# Side-chain replacements in a minibinder against a Prevotella DUF1016 protein

The target was a DUF1016 N-terminal domain-containing protein from Prevotella, possibly a single domain of it: MDYKVQKNSQNNDMASLVNDVCNIIETGRKEAYVAAGKSVVITYWTIGCRIVKEEQQGKERAEYGAGVIKNLALKIIPRYGASYNKCNLDYYKRFYLLFPDIQIVNTCVHNLSCSHTFCFRPQCQA

The starting design was a helical minibinder of 63 residues: MSESLEEFLEVLAPMVPIAESEGEEESEQMKKFVDSAIEIAAKKEKVDLEEVKKKFRSFMKSR

The two are predicted to dock like this:
Amino acid sequence: MDYKVQKNSQNNDMASLVNDVCNIIETGRKEAYVAAGKSVVITYWTIGCRIVKEEQQGKERAEYGAGVIKNLALKIIPRYGASYNKCNLDYYKRFYLLFPDIQIVNTCVHNLSCSHTFCFRPQCQA
Amino acid sequence: MSESLEEFLEVLAPMVPIAESEGEEESEQMKKFVDSAIEIAAKKEKVDLEEVKKKFRSFMKSR
């Protein structure tokens, strides 16, 4: 039983998570138009959603937050800063769990003309 | 005040300073969201909004 083989598979899974979270962060920071439906609220909610999805995919020994969040923080802090630490990532997850229905988040965020930009779909529901 | 409402506030409180790390605009976005969410939660739980806000501020101080 050589851990080397399993480590290669785990590295690919973690790399996918890191890439997806980086893309979410970059999208949340990118502004094509001023306040054009981009929101840090949706960014953090979406990161939380992606973390929950990753933890569920490790379902054989699934303990929420037991390594996924720690390893994610180690990978993204060098690029995005200390605010993406383990504690804050856990809050993004807990934030998502408070609002599993994106409609509630959209209602609180998109009080104004956001009905036209209501397009981001969470991958974690299904 | 119910336990679930207290947990709701406890999770929301750190989201504001976390958003400050992205910038002032992001902090303001989160503050507006939190204000709206608190108002909705207070109405749903039939609790006085000022009492909910007071509890929220206590979580903000304790972190």
């Amino acid at each position: 039983m050589d851990y080397k083989v399993q480590k290669n598979s785990q590295n690919n899974d973690m790399a996918s998570l890191v890439n997806d979270v980086c893309n979410i962060i970059e999208t949340g920071r990118k502004e094509a138009y001023v306040a054009a439906g981009k929101s840090v609220v949706i960014t953090y909610w979406t990161i939380g959603c992606r973390i929950v999805k990753e933890e569920q995919q490790g379902k054989e020994r699934a303990e929420y937050g037991a390594g996924v969040i720690k390893n994610l923080a180690l990978k993204i802090i060098p690029r995005y800063g200390a605010s993406y630490n383990k504690c804050n990532l856990d809050y993004y997850k807990r934030f998502y769990l408070l609002f599993p229905d994106i409609q509630i988040v959209n209602t609180c965020v998109h009080n104004l003309s956001c009905s036209h930009t209501f397009c981001f779909r969470p991958q974690c529901q299904a | 005040m119910s336990e679930s409402l207290e947990e709701f506030l406890e999770v929301l409180a750190p989201m504001v300073p976390i958003a400050e790390s992205e910038g002032e605009e992001e902090s303001e976005q989160m503050k507006k969201f939190v204000d709206s969410a608190i108002e909705i939660a207070a109405k749903k739980e039939k609790v006085d909004l000022e009492e909910v806000k007071k509890k929220f501020r206590s979580f903000m101080k304790s972190r």

The site was largely helical and rich in aromatic residues. Binder helix 1 laid F8, V11, L12, P14, M15 and I18 along a surface running from target L98 and F99, past F95, to Y91, Y92 and Y44. At its far end, binder S21 and E22 made polar contacts. Helix 2 added M30 and F33, both against target V41.

All structures were computed, and every effect reported here rests on a model's assessment of the interface, with nothing measured.

## Candidate 1

Our calculations indicated that E10→K + I18→V + A37→I strongly disfavored complex formation. Binder I18 had nestled among target Y44, N88, Y91 and Y92, whereas E10 and A37 only grazed the site. Valine may have underfilled that aromatic pocket, but the variant could not be placed reliably, and no single replacement could be blamed.

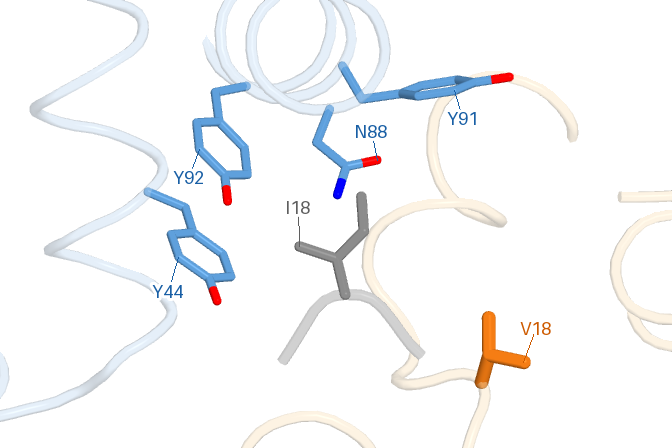
I18→V overlaid on the earlier pose, with the old side chain gray, the new one orange, and target Y44, N88, Y91 and Y92 blue. Here and below, any dashes link polar atoms that lie close in one sampled model; the description keeps to bonds found in a majority of the models.

## Candidate 2

Predicted binding by the S4→D + V16→E + Q29→K variant trailed far behind that of the running best, still the starting design. Binder Q29 had hydrogen-bonded to the backbone of target V40, while the lysine merely brushed target L112. Losing that bond was a plausible cost, although positions 4 and 16, which lacked lasting contacts before or after, could have acted through the binder's fold.

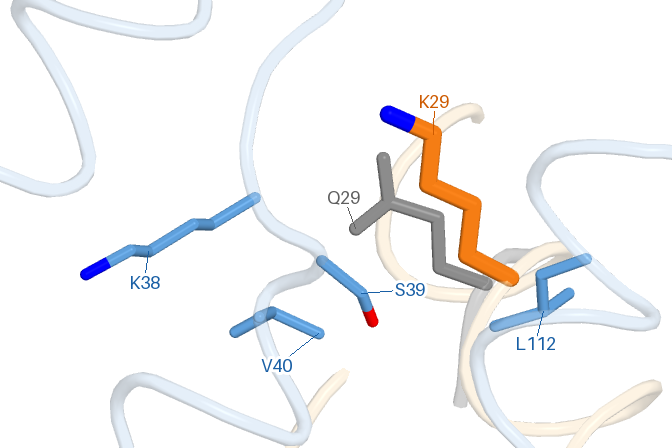
Q29→K beside target K38, S39, V40 and L112.

## Candidate 3

M15→R + S36→L appeared to impair modelled binding severely, leaving no dependable structure of the complex. Binder M15 had been surrounded by target Y44, Y91, Y92 and F95, while S36 just reached target C108. A flexible, nonpolar methionine suits such an enclosure, and burying arginine's charge there was probably expensive.

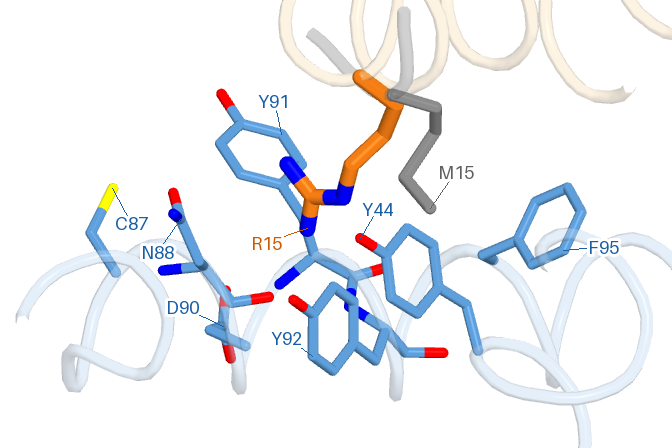
M15→R superposed on the earlier pose, among target Y44, Y91, Y92 and F95.

## Candidate 4

The binder with I18→Y + A37→V was predicted to underperform the running best by a wide margin. Its placement was uncertain, but tyrosine may have crowded the space that I18 had filled beside target Y44 and Y92. As in candidate 1, binder position 37 also received a β-branched residue, less favorable in a helix than alanine, which offered a second explanation.

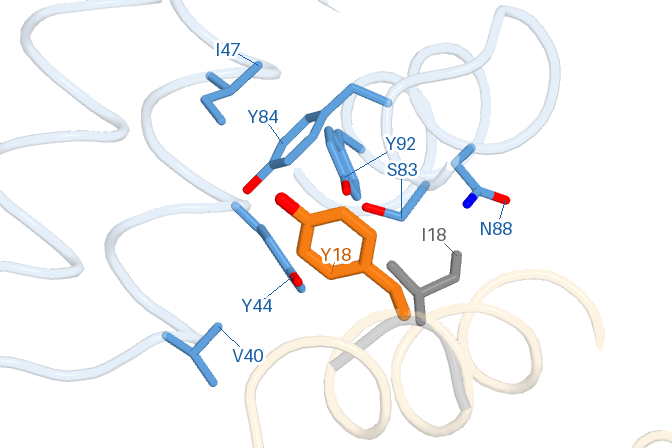
I18→Y laid onto the earlier pose, near target Y44, Y84, N88 and Y92.

## Candidate 5

Set against the running best, the P14→V + F33→I variant was expected to bind far more weakly. Binder P14 had rested on target Y91, and F33 had spanned target V41, F95, F99, V105 and C108. No trustworthy arrangement emerged, perhaps because isoleucine could not cover the broad hydrophobic patch reached by the phenyl ring.

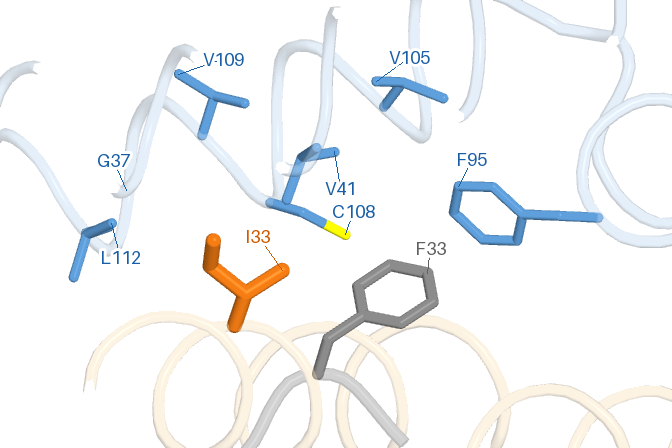
F33→I with target V41, F95, V105 and C108.

## Candidate 6

In the M15→V + E22→F variant, the computed interaction was greatly weakened, and its geometry was unresolved. Binder E22 had formed a salt bridge with target R29 and a hydrogen bond to target Y84, neither of which a phenylalanine side chain can make. Valine at position 15 probably also fell short of the rings that methionine had reached.

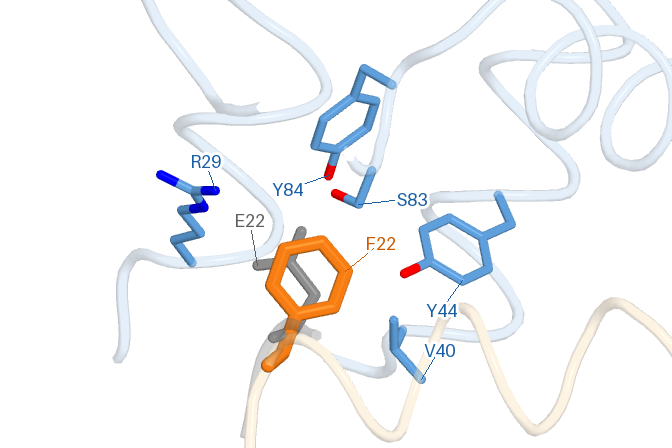
E22→F overlaid on the earlier pose, beside target R29, S83 and Y84.

## Candidate 7

Calculations indicated that I18→K + A19→L + E26→D heavily disfavored the complex, and they gave it no convincing structure. Lysine brought a charge to the position facing the target's tyrosines, and leucine added bulk where A19 had skimmed target V40 and Y44. Aspartate shortened a side chain that had leaned on target V40. Any of these could have contributed.

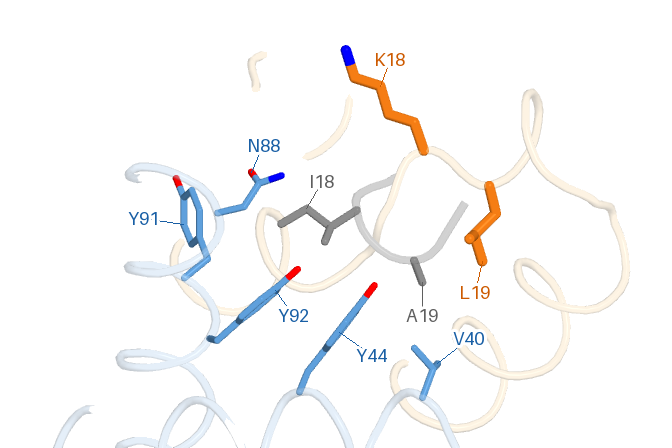
I18→K and A19→L on the earlier pose, with target V40, Y44, N88, Y91 and Y92.

## Candidate 8

Modelled binding by the M15→F + M30→F variant fell far below that of the running best. Both methionines had touched target Y44, one from each of the first two binder helices. Phenylalanine kept them hydrophobic, yet the docking became unreliable, suggesting that at least one position needed a slimmer or more pliable chain.

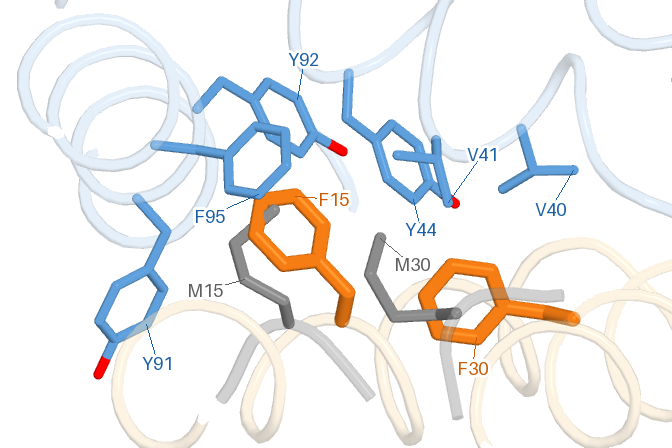
M15→F and M30→F with target V41, Y44, Y91, Y92 and F95.

## Candidate 9

E7→Y + K32→N appeared to improve predicted binding, and both replacements were carried forward into a new running best. Binder E7 had made no persistent contact, but the tyrosine lay against target L98, extending the nonpolar face of helix 1. Position 32 stayed off the interface. That made Y7 the likelier contributor, although it was not tested alone.

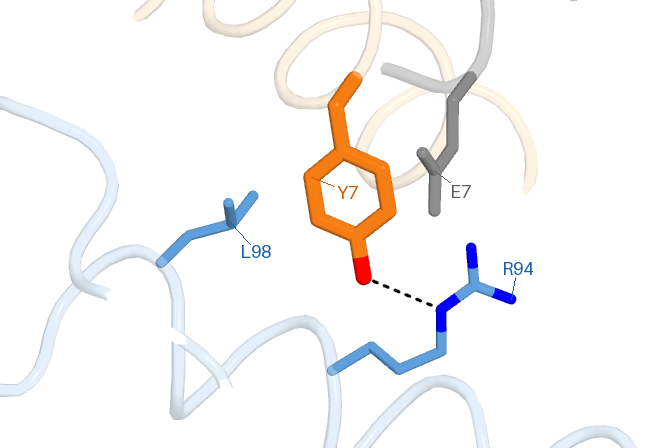
E7→Y beside target R94 and L98.

## Candidate 10

The binder with F8→E + V11→Y + E22→Y was computed to do much worse than the running best, with no well-defined binding mode. Binder F8 had contacted target L98, F99 and F120, poor surroundings for a carboxylate. Tyrosine may also have been too large where V11 met target R94 and L98, and at position 22 it could not preserve the salt bridge.

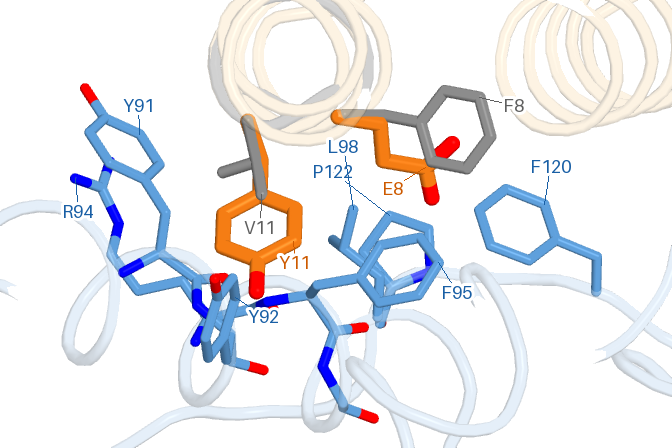
F8→E and V11→Y superposed on the earlier pose, near target R94, F95, L98 and F120.

## Candidate 11

Compared with the running best, the E22→R + F33→Y variant was predicted to bind much more weakly. The binder shifted, and R22 hydrogen-bonded to target Y44, S83 and Y84 but had no salt bridge to target R29. Binder Y33 left target F95 and F99, reaching G37 and K38 and bonding to the backbone of V105. Binder F8 also lost target L98. The new hydrogen bonds apparently did not repay the disturbed packing.

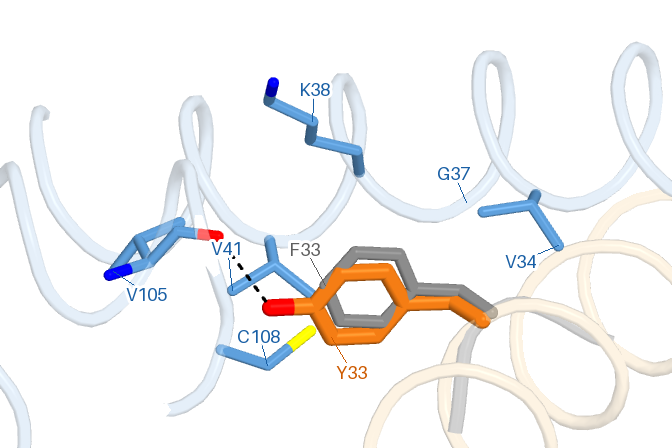
F33→Y with the old binder laid onto the new pose, beside target G37, K38, V41, V105 and C108.

## Candidate 12

In the P14→A + V16→L + S36→G variant, the modelled interaction was roughly preserved, and the running best was retained. Alanine kept proline's contact with target Y91, while neither L16 nor G36 engaged the target consistently. Binder V11 gained target F95, but L12 lost target L98 and the hydrogen bonds to target S83 and Y84 disappeared, so gains and losses may have cancelled.

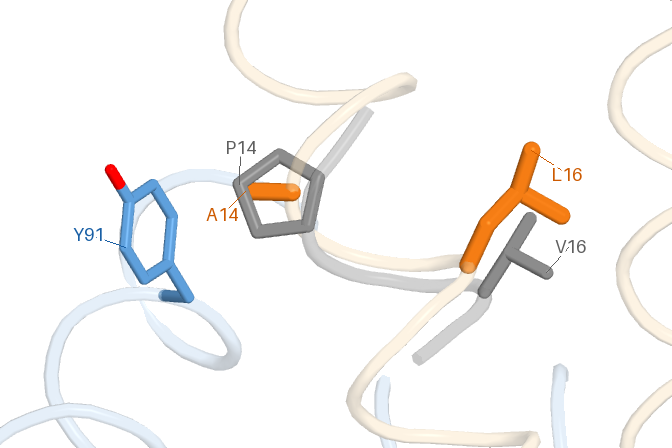
P14→A and V16→L with target Y91.

## Candidate 13

E22→R + F33→I + K44→Y appeared to damage predicted binding badly, and no credible complex resulted. The first replacement reversed the charge facing target R29, and the second again removed the ring from the patch around target F95. Binder K44 had lain against target F120 and hydrogen-bonded to the backbone of F118, so three separate anchors may have suffered.

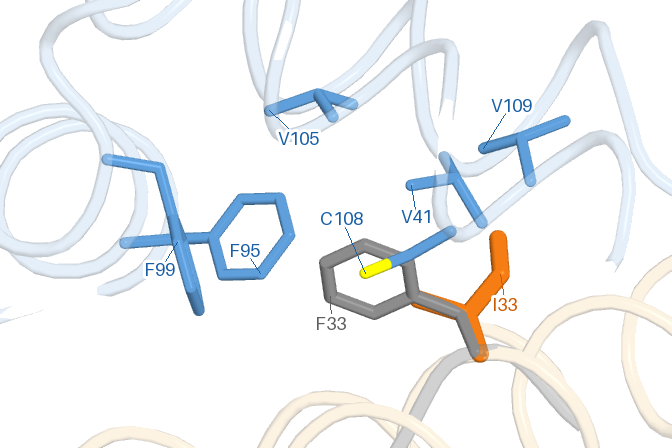
F33→I on the earlier pose, among target V41, F95, F99, V105, C108 and V109.

## Candidate 14

Our calculations indicated that F8→W + E22→K sharply disfavored association, leaving the new contacts undetermined. Lysine would be expected to repel target R29, which glutamate had attracted. Tryptophan kept position 8 aromatic but may have been too bulky against target L98, F99 and F120.

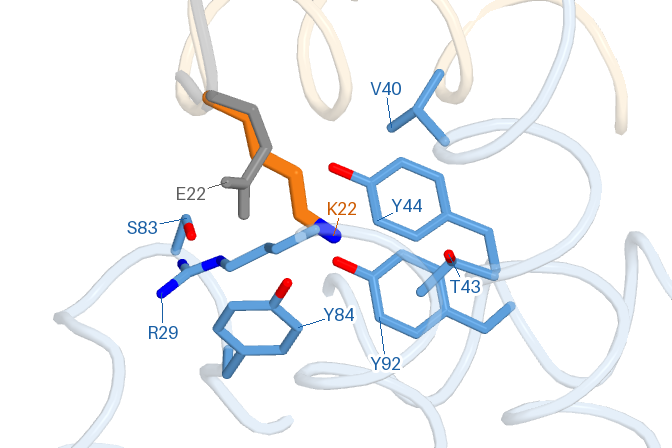
E22→K overlaid on the earlier pose, near target R29, Y44, S83 and Y84.

## Candidate 15

Computed binding by the I40→M + K53→R + S62→E variant resembled that of the running best, and these replacements were not kept. Binder I40 had touched target C114 and F118, whereas methionine settled on target C108, apparently an even exchange of nonpolar contacts. Positions 53 and 62, on helix 3, remained outside the interface.

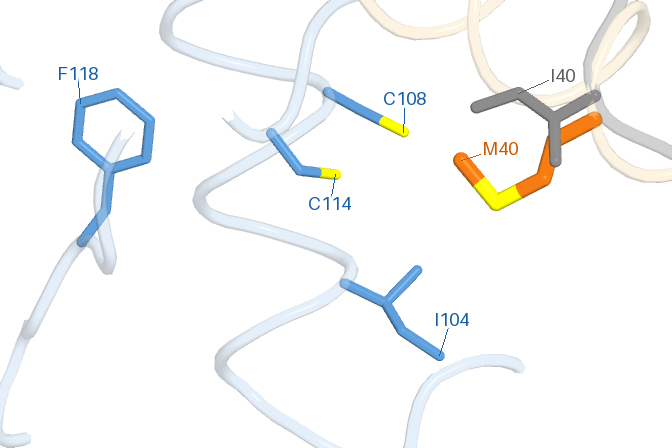
I40→M with target C108, C114 and F118.

## Candidate 16

The binder with E10→D + A19→V + E26→N was predicted to fall far short of the running best and could not be positioned with confidence. Binder E10 had lightly touched target Y91, and E26 had rested on target V40, so shorter chains may have lost reach. As in candidate 7, enlarging A19 could have crowded target V40 and Y44, but both candidates also altered position 26.

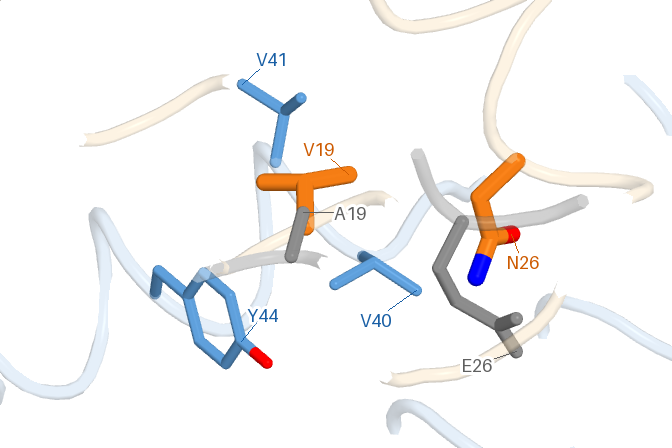
A19→V and E26→N laid onto the earlier pose, with target V40, V41 and Y44.

## Candidate 17

Relative to the running best, the P14→A + P17→S + S36→G variant was expected to bind more tightly, and all three replacements were carried forward. Binder A14 still met target Y91, while S17 and G36 had no stable contacts. Elsewhere, binder E10 gained a hydrogen bond to target Y91, V11 reached target F95, and K44 reached target T117. Contacts from binder L12, I18 and S21 to target L98, Y91 and S83, respectively, were lost.

Candidate 12 had shared P14→A and S36→G, so the difference lay in replacing P17, keeping V16, or both. Proline lacks the amide hydrogen that helical bonding needs, and removing a second one may have let helix 1 seat better. The contacts alone did not settle this.

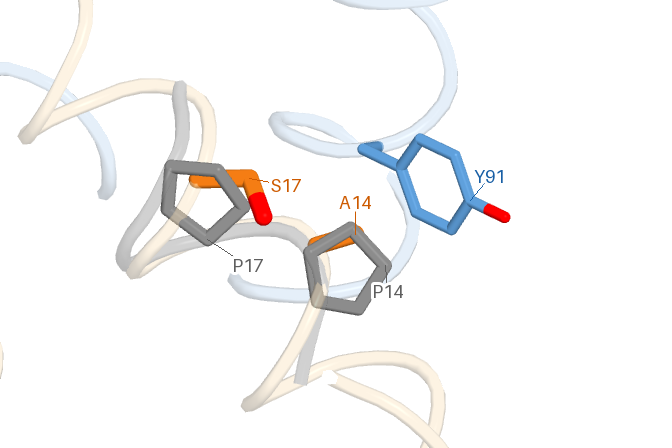
P14→A and P17→S with target Y91.

## Candidate 18

In the S2→E + M30→Q variant, the predicted interaction was much weaker. Binder M30 had contacted target V41 and Y44, but glutamine kept only V41. The binder moved, separating F8 from target F120 and L12 from target F99. Since position 2 lay in a loop off the interface, the likelier cause was a polar amide in a hydrophobic seat.

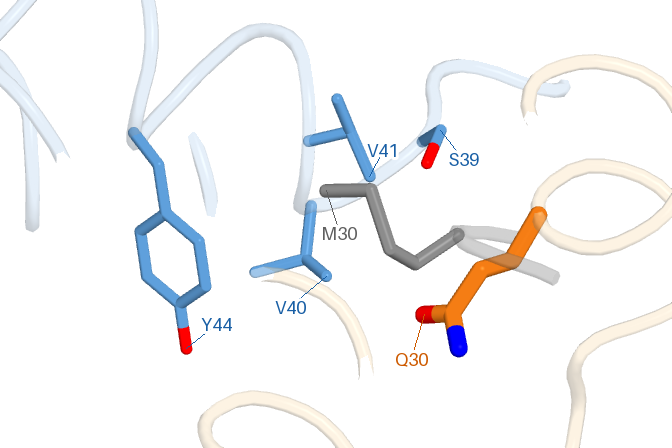
M30→Q beside target S39, V40, V41 and Y44.

## Candidate 19

L12→A + A19→G appeared to impair modelled binding, plainly though less severely, and the running best stood. Binder L12 had bridged target F95 and F99, which alanine no longer reached, while G19 grazed target Y44 as before. The pose shifted, and binder I40 lost target C114 and F118. New contacts, from Y7 to target R94 and A37 to target F99, seemingly did not compensate.

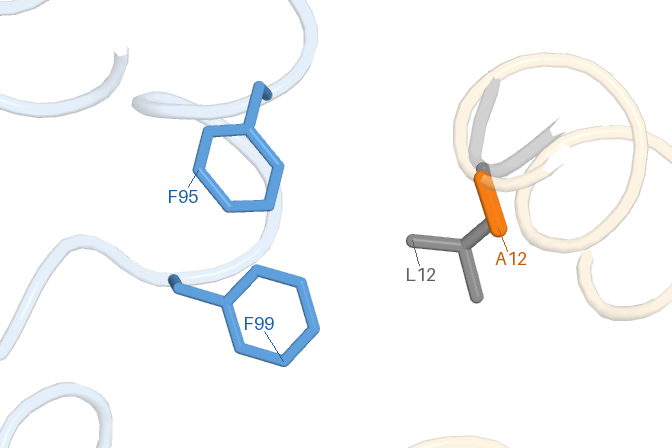
L12→A with target F95 and F99.

## The final design and what the target wants

The best design overall was candidate 17, carrying E7→Y + P14→A + P17→S + K32→N + S36→G relative to the start: MSESLEYFLEVLAAMVSIAESEGEEESEQMKNFVDGAIEIAAKKEKVDLEEVKKKFRSFMKSR

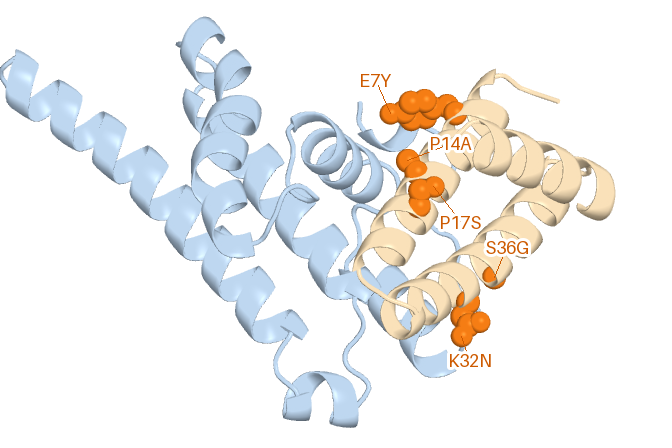
The whole final complex, with the target pale blue, the binder pale orange, and side chains that differ from the start as orange spheres.

The predictions favored a closely fitted hydrophobic face on two helices. In the confidently modelled final interface, binder F8, V11 and L12 covered target F95, L98 and F99, while M15 and I18 filled the target's tyrosine cluster. Binder M30 and F33 gripped the region around target V41. The preferred side chains were phenylalanine at 8 and 33, flexible methionine at 15 and 30, branched aliphatics at 11, 12 and 18, and alanine at 19 and 37.

At the rim, the predictions favored keeping binder Q29 against the backbone of target V40, along with E26 and E22, although the final E22 bonded to target S83 in place of its earlier partners. Position 40 accepted isoleucine or methionine. Gains accompanied a tyrosine at 7 and a helix 1 free of prolines.

Because replacements always came in groups, these preferences remain inferences. Taken together, the predictions argued against making the core polar or charged, resizing its side chains, or putting a positive or aromatic residue at position 22.